# Nanobody design against the phosphocarrier protein HPr

The target was the phosphocarrier protein HPr from Bacillota: MTQRTVTIKTSLDARQAAYFVQTASKFNSEIQVSVEDKKINAKSIMGTIALNMKEGQTATIFADGADEALAVEELAAVLC

The starting nanobody, numbered sequentially rather than by an antibody scheme, was: QVQLAETGGGLVQPGGARTLSCAASESISSMLAIGWYRQAPGKPRELVAEILIGDFIEYGDSLKGRFTISRDNAANTVNLQMNNLAPEDTALYYCNAEVARGRRLLSYWGQGTQVTVSS

The predicted pose of the binder on its target:
Amino acid sequence: MTQRTVTIKTSLDARQAAYFVQTASKFNSEIQVSVEDKKINAKSIMGTIALNMKEGQTATIFADGADEALAVEELAAVLC
Amino acid sequence: QVQLAETGGGLVQPGGARTLSCAASESISSMLAIGWYRQAPGKPRELVAEILIGDFIEYGDSLKGRFTISRDNAANTVNLQMNNLAPEDTALYYCNAEVARGRRLLSYWGQGTQVTVSS
């Protein structure tokens, strides 16, 4: 299991959230994202939209699986 | 390049119904988003409806309840059912798709189809 914390560079609208989810779905790892005490499944479009990620917030990405290191790296790149 | 072809526009009487269809040159099931925008004379283009990955459907704020978006994977089309049409629905309706190419989100537009609601 690994995690990475980033500052969100640009607020995510629905289409950017869809891109985040599509990126997360490429990995076999279980992936969660936490913002302001909300934690959701990064492969869920509904959860990711509900997280309402805004510029300047801090997000923590959690990944657990064989590809966990690459997963956190690529998802962090989407957010920052 | 994704090509999008709209059909189904035309003249309709108030209270009428119409279905628009958008045929895509690539599989719509792999797109980030596919859906419809419209632009009335003198107004900015606005979202009508879209389907995101995971079959999440988003409607424009003022259009919810009268319009329904659906997708037909076998025909590779996205359809907009418009009911109880009013003159304010008169606009050029565009199909739009968004896809990821690496880290870039690329947006593709159809030519548009005119819907005119006349009293």

All structures and binding outcomes here were predicted by computation, not measured in an assay.

## CDR3 and CDR1 around HPr Tyr19 and Arg15

The first mutant, A100V with L105I in CDR3, came out far behind the starting design in the prediction. Both positions still lay against HPr Tyr19, but binder Ile53 lost HPr Val21. Branching near the backbone may have shifted the fit, though neither mutation was tested alone.

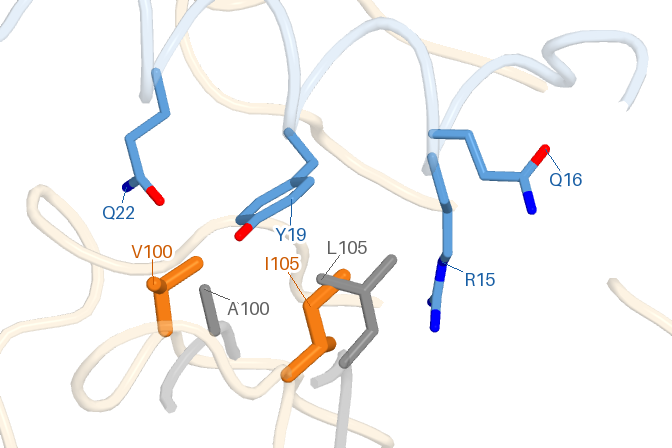
A100V and L105I are shown near HPr Arg15 and Tyr19, with old side chains gray, new ones orange and target residues blue. These views use one predicted model apiece and draw its polar contacts as dashes; the discussion ignores those that don't recur across predictions.

L32F in CDR1 with N96Y in CDR3 also fell far behind. Binder Leu32 had rested on HPr Ala18, Tyr19 and Gln22, while Asn96 had hydrogen-bonded to HPr Arg15. The mutant could not be placed reliably, perhaps because one or both rings were too bulky.

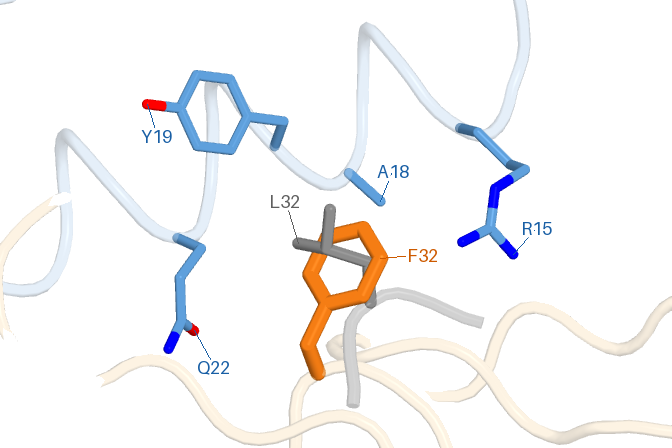
L32F is shown with HPr Ala18, Tyr19 and Gln22.

## CDR2 and the surface around HPr Ile45

I53L in CDR2 came out ahead in the prediction and became the parent. Leucine kept isoleucine's contacts with HPr Ala18, Val21 and Gln22 and added Ile45, while binder Leu52 gained HPr Ala18. Moving the branch outward apparently suited this largely hydrophobic surface.

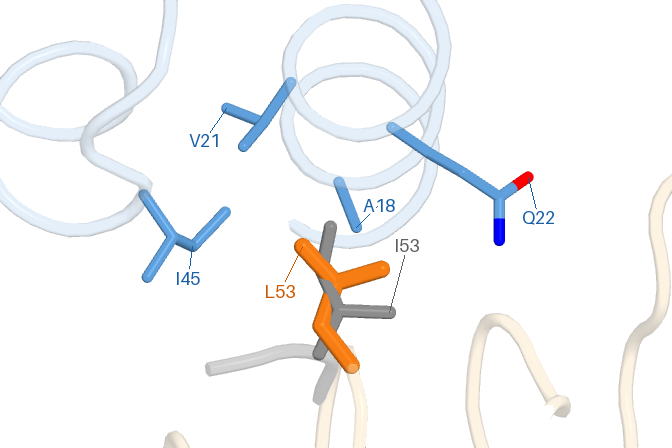
I53L is shown with HPr Ala18, Val21, Gln22 and Ile45.

Adding G54Q and F56Y in CDR2 put the design ahead again, and both were carried forward. Glycine had made no steady contact, whereas glutamine hydrogen-bonded to the backbone of HPr Lys43 and Ile45 and leaned on Ile45. The ring at binder position 56 kept HPr Ile45 and Ile49 but lost Met46, and binder Leu52 replaced Leu53 against HPr Ile45. The new hydrogen bonds were a plausible source of the gain, although this pair did not isolate them.

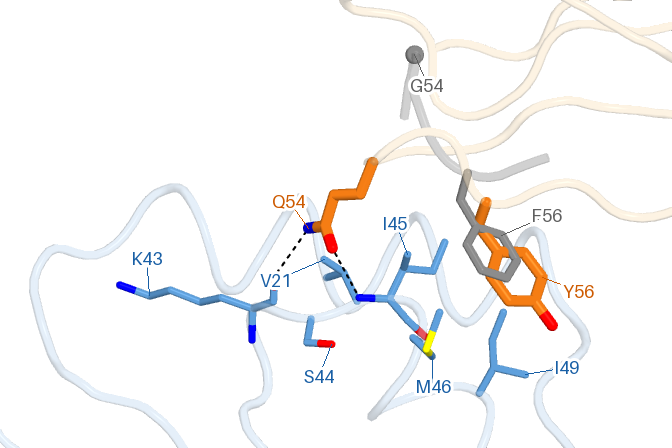
G54Q and F56Y are shown with HPr Lys43, Ile45, Met46 and Ile49.

The mutant carrying L52G and Y56S landed far behind this parent. Binder Leu52 had touched HPr Ala14, Arg15, Ala18 and Ile45, and binder Tyr56 had covered HPr Ile45 and Ile49. No dependable binding orientation emerged, probably because so much nonpolar surface was gone.

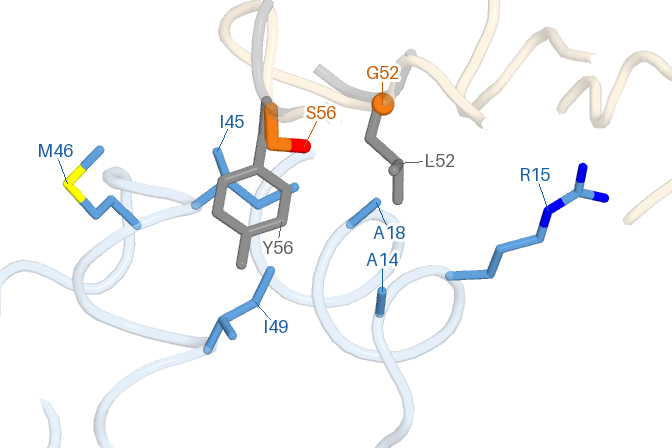
L52G and Y56S are overlaid on the parent's pose, near HPr Ala14, Ala18, Ile45 and Ile49.

## CDR1 against the helix bearing HPr Arg15

With L32S in CDR1 and G102M in CDR3, the prediction put the mutant far behind. Serine only grazed HPr Ala18 and Gln22 and lost Tyr19. Methionine found no steady partner where glycine had brushed HPr Tyr19. Binder Arg103 gained a backbone hydrogen bond to that tyrosine, but binder Leu52 lost most of its packing, suggesting a looser interface overall.

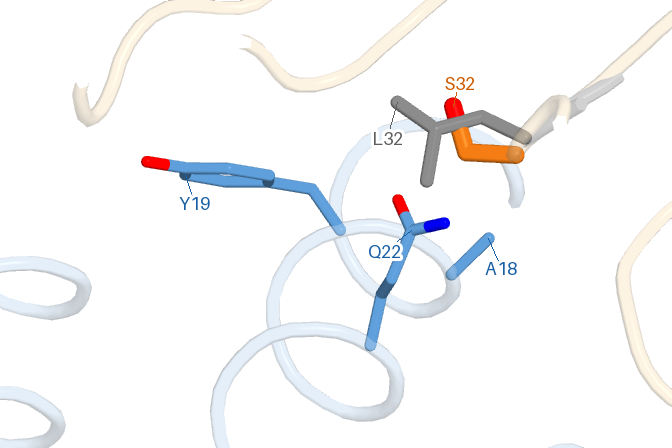
L32S is shown with HPr Ala18, Tyr19 and Gln22.

A33V, alone in CDR1, came out behind. Valine touched HPr Arg15 as alanine had, but binder Leu52 and Glu98 stopped packing against that arginine. The larger side chain may have nudged it away from them.

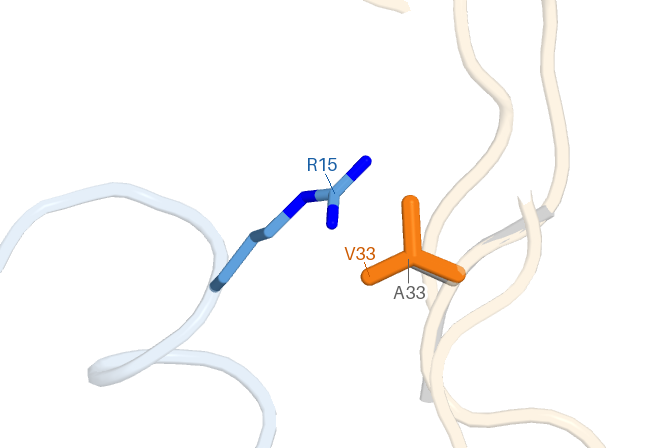
A33V is shown with HPr Arg15.

## CDR2 and the loop at HPr Lys43

The reversion L53I, paired with E58I in CDR2, came out ahead and gave the next parent. Binder Ile53 kept HPr Ala18 and Val21 and exchanged Gln22 for Ile45. Binder position 58 only skimmed HPr Ala14 before and after, and binder Leu52 lost HPr Arg15, Ala18 and Ile45. These contacts did not explain the gain, and neither mutation could be credited separately.

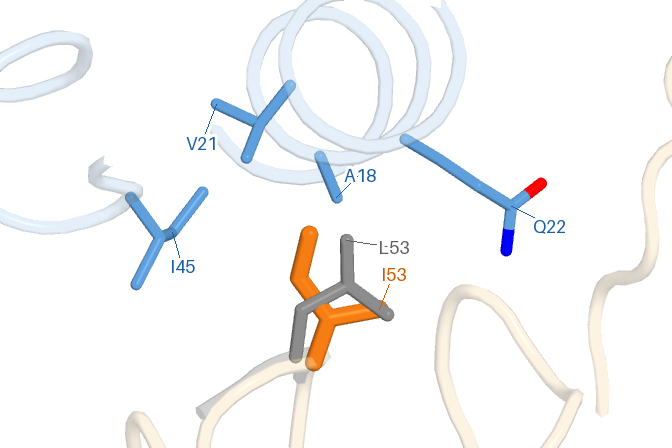
L53I is shown with HPr Ala18, Val21, Gln22 and Ile45.

Q54D dropped far behind in the prediction. Glutamine's hydrogen bonds to the backbone of HPr Lys43 and Ile45 vanished, along with its packing on Ile45. Aspartate is shorter and charged, and lacks an amide donor, so it probably could not serve the same backbone groups. This single mutation isolated the importance of binder position 54.

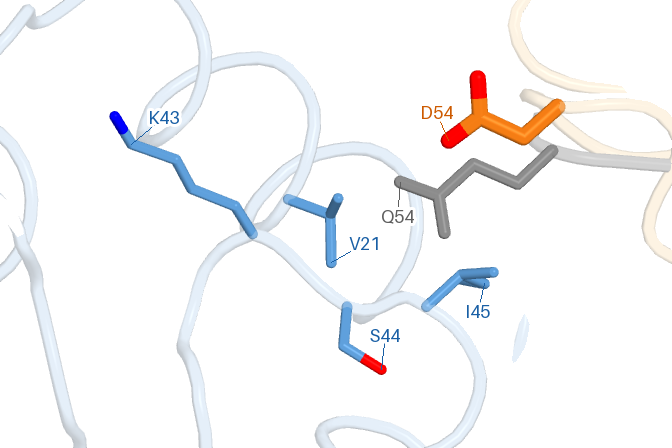
Q54D is shown with HPr Lys43, Ser44 and Ile45.

Q54Y with A100N in CDR3 likewise finished far behind. Tyrosine touched HPr Val21 and Ile45 and hydrogen-bonded to Ser25, while asparagine kept alanine's contact with HPr Tyr19 and added packing and a hydrogen bond at Gln22. However, glutamine's bonds to the target backbone were gone, and binder Ile53 lost HPr Ile45. The new contacts apparently did not compensate.

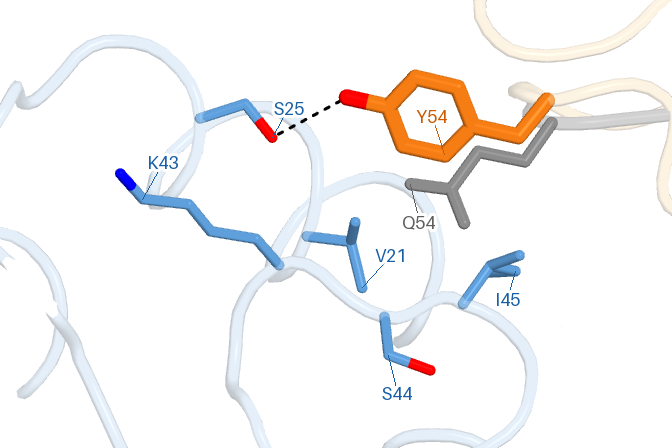
Q54Y is shown with HPr Val21, Ser25, Lys43 and Ile45.

## The rim and the adjoining hydrophobic patch

S30L in CDR1 came out about level with the parent and was not kept. Leucine, like serine, merely brushed HPr Gln22, so its extra nonpolar surface probably stayed exposed.

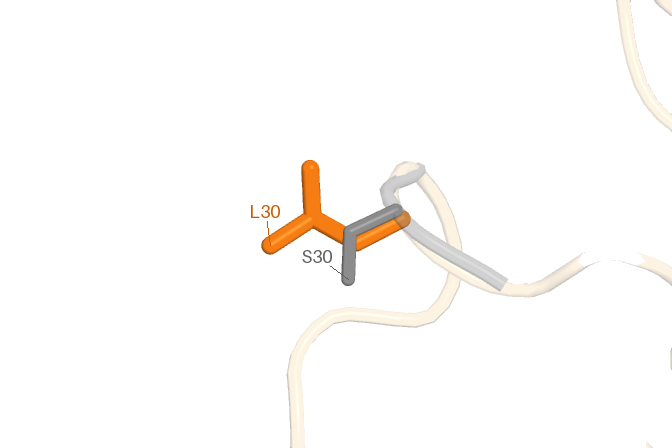
S30L is shown with no target residue near enough to draw.

Combining S30F with Y56R left the mutant far behind, with no reliable placement on the target. Binder Ser30 had been marginal, whereas Tyr56 in this parent had covered HPr Ile45, Met46 and Ile49. A charge facing that hydrophobic patch was the likelier problem, though the phenylalanine could have contributed.

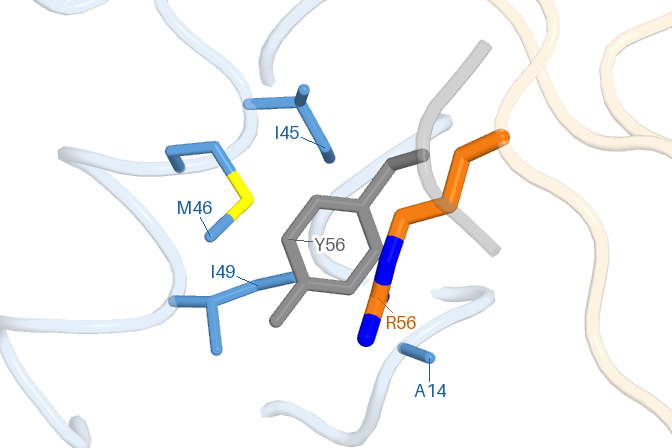
Y56R is shown with HPr Ile45, Met46 and Ile49.

For I58M the prediction was roughly a tie, and the parent was retained. Methionine settled against HPr Ala14, which isoleucine had hardly reached, and binder Leu52 regained HPr Arg15. This extra packing brought no evident advantage.

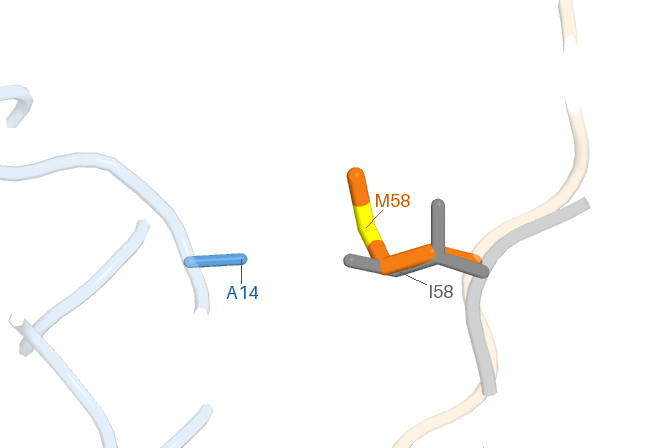
I58M is shown with HPr Ala14.

## The central contacts, from HPr Arg15 to Ile49

L32W with I53W came out far behind. Binder Trp32 traded HPr Tyr19 for Arg15 and hydrogen-bonded to Gln22, while binder Trp53 traded HPr Ala18 for Gln22. Binder Ala33 and Asn96 both lost HPr Arg15, and binder Leu52 lost HPr Ala14. The large rings seemed to make their contacts at their neighbors' expense.

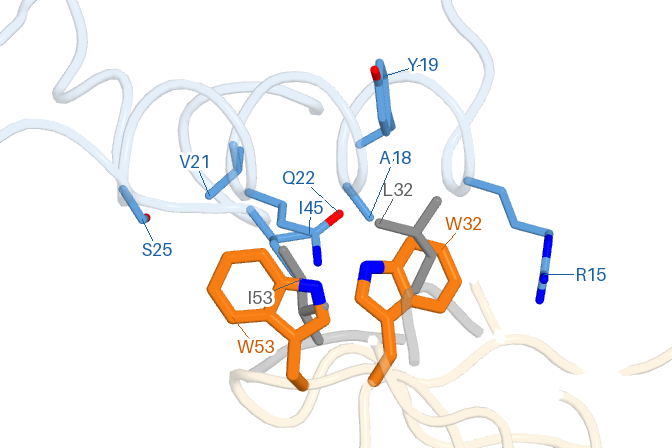
L32W and I53W are shown with HPr Arg15, Ala18, Val21, Gln22 and Ile45.

The prediction also placed Y56T with L105W far behind. Threonine kept HPr Ile45 but lost tyrosine's contacts with Met46 and Ile49. In CDR3, tryptophan retained HPr Tyr19 and added Arg15 and Gln16. Uncovering the hydrophobic patch may have outweighed those additions, or the tryptophan may itself have fitted poorly.

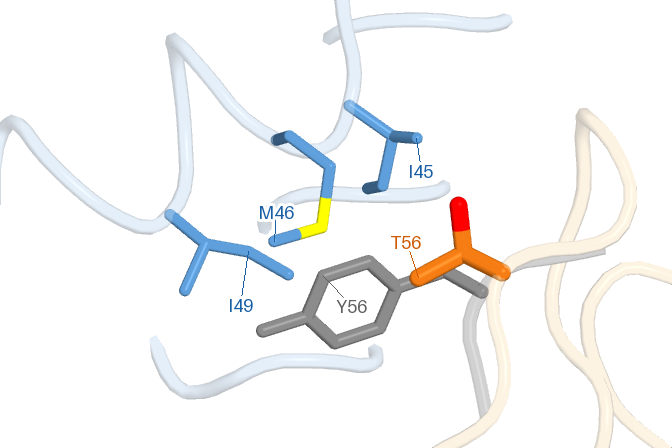
Y56T is shown with HPr Ile45, Met46 and Ile49.

L52P in CDR2 with E98R in CDR3 ended far behind and yielded no trustworthy model of the complex. Binder Leu52 had touched HPr Ala14, and binder Glu98 had formed a salt bridge with HPr Arg15. The charge reversal probably introduced repulsion, and proline may have distorted CDR2.

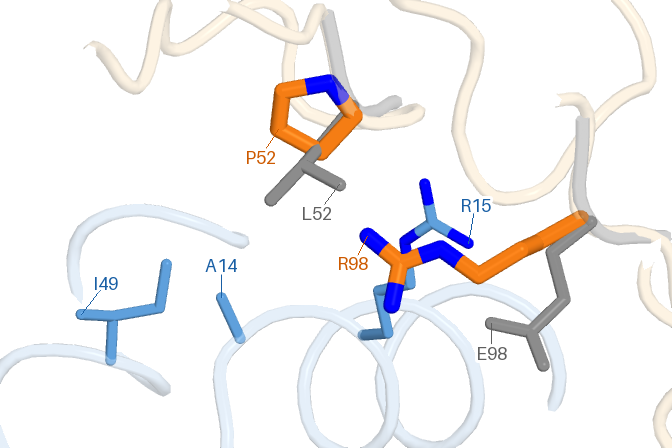
L52P and E98R are overlaid on the parent's pose, near HPr Ala14, Arg15 and Ile49.

## The interface as a whole

The best design carried G54Q, F56Y and E58I, with Ile53 restored. It came out far ahead of the start in the prediction, with a confidently modelled interface. That model also held a salt bridge between binder Arg103 and HPr Glu74, whose contribution was untested.

Its sequence was: QVQLAETGGGLVQPGGARTLSCAASESISSMLAIGWYRQAPGKPRELVAEILIQDYIIYGDSLKGRFTISRDNAANTVNLQMNNLAPEDTALYYCNAEVARGRRLLSYWGQGTQVTVSS

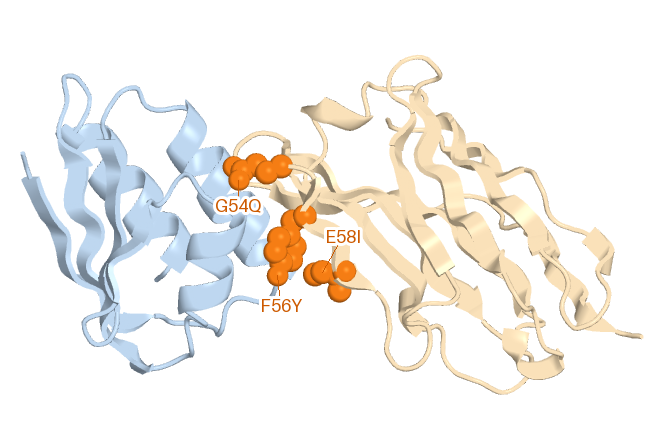
The final complex is shown with HPr pale blue, the nanobody pale orange and the side chains that differ from the start as orange spheres.

Around HPr Arg15, the predictions favored a binder that kept acidic Glu50 and Glu98, a hydrogen-bonding Asn96 and a small Ala33. Along HPr Ala14 to Gln22, they favored modest aliphatic side chains: binder Leu32, Leu52, Ala100, Leu105, and isoleucine or leucine at 53. The backbone of HPr Lys43 and Ile45 was best served by the long, neutral amide of binder Gln54, and HPr Ile45, Met46 and Ile49 by an aromatic ring at binder position 56. The binder's rim tolerated leucine at 30 and methionine at 58 without gain.

The predictions disfavored valine at binder position 33 and aspartate at 54. On the less direct evidence of paired mutations, they also disfavored crowding the center with new rings, shrinking its hydrophobic side chains, and placing positive charge opposite HPr Arg15 or the Ile45 patch.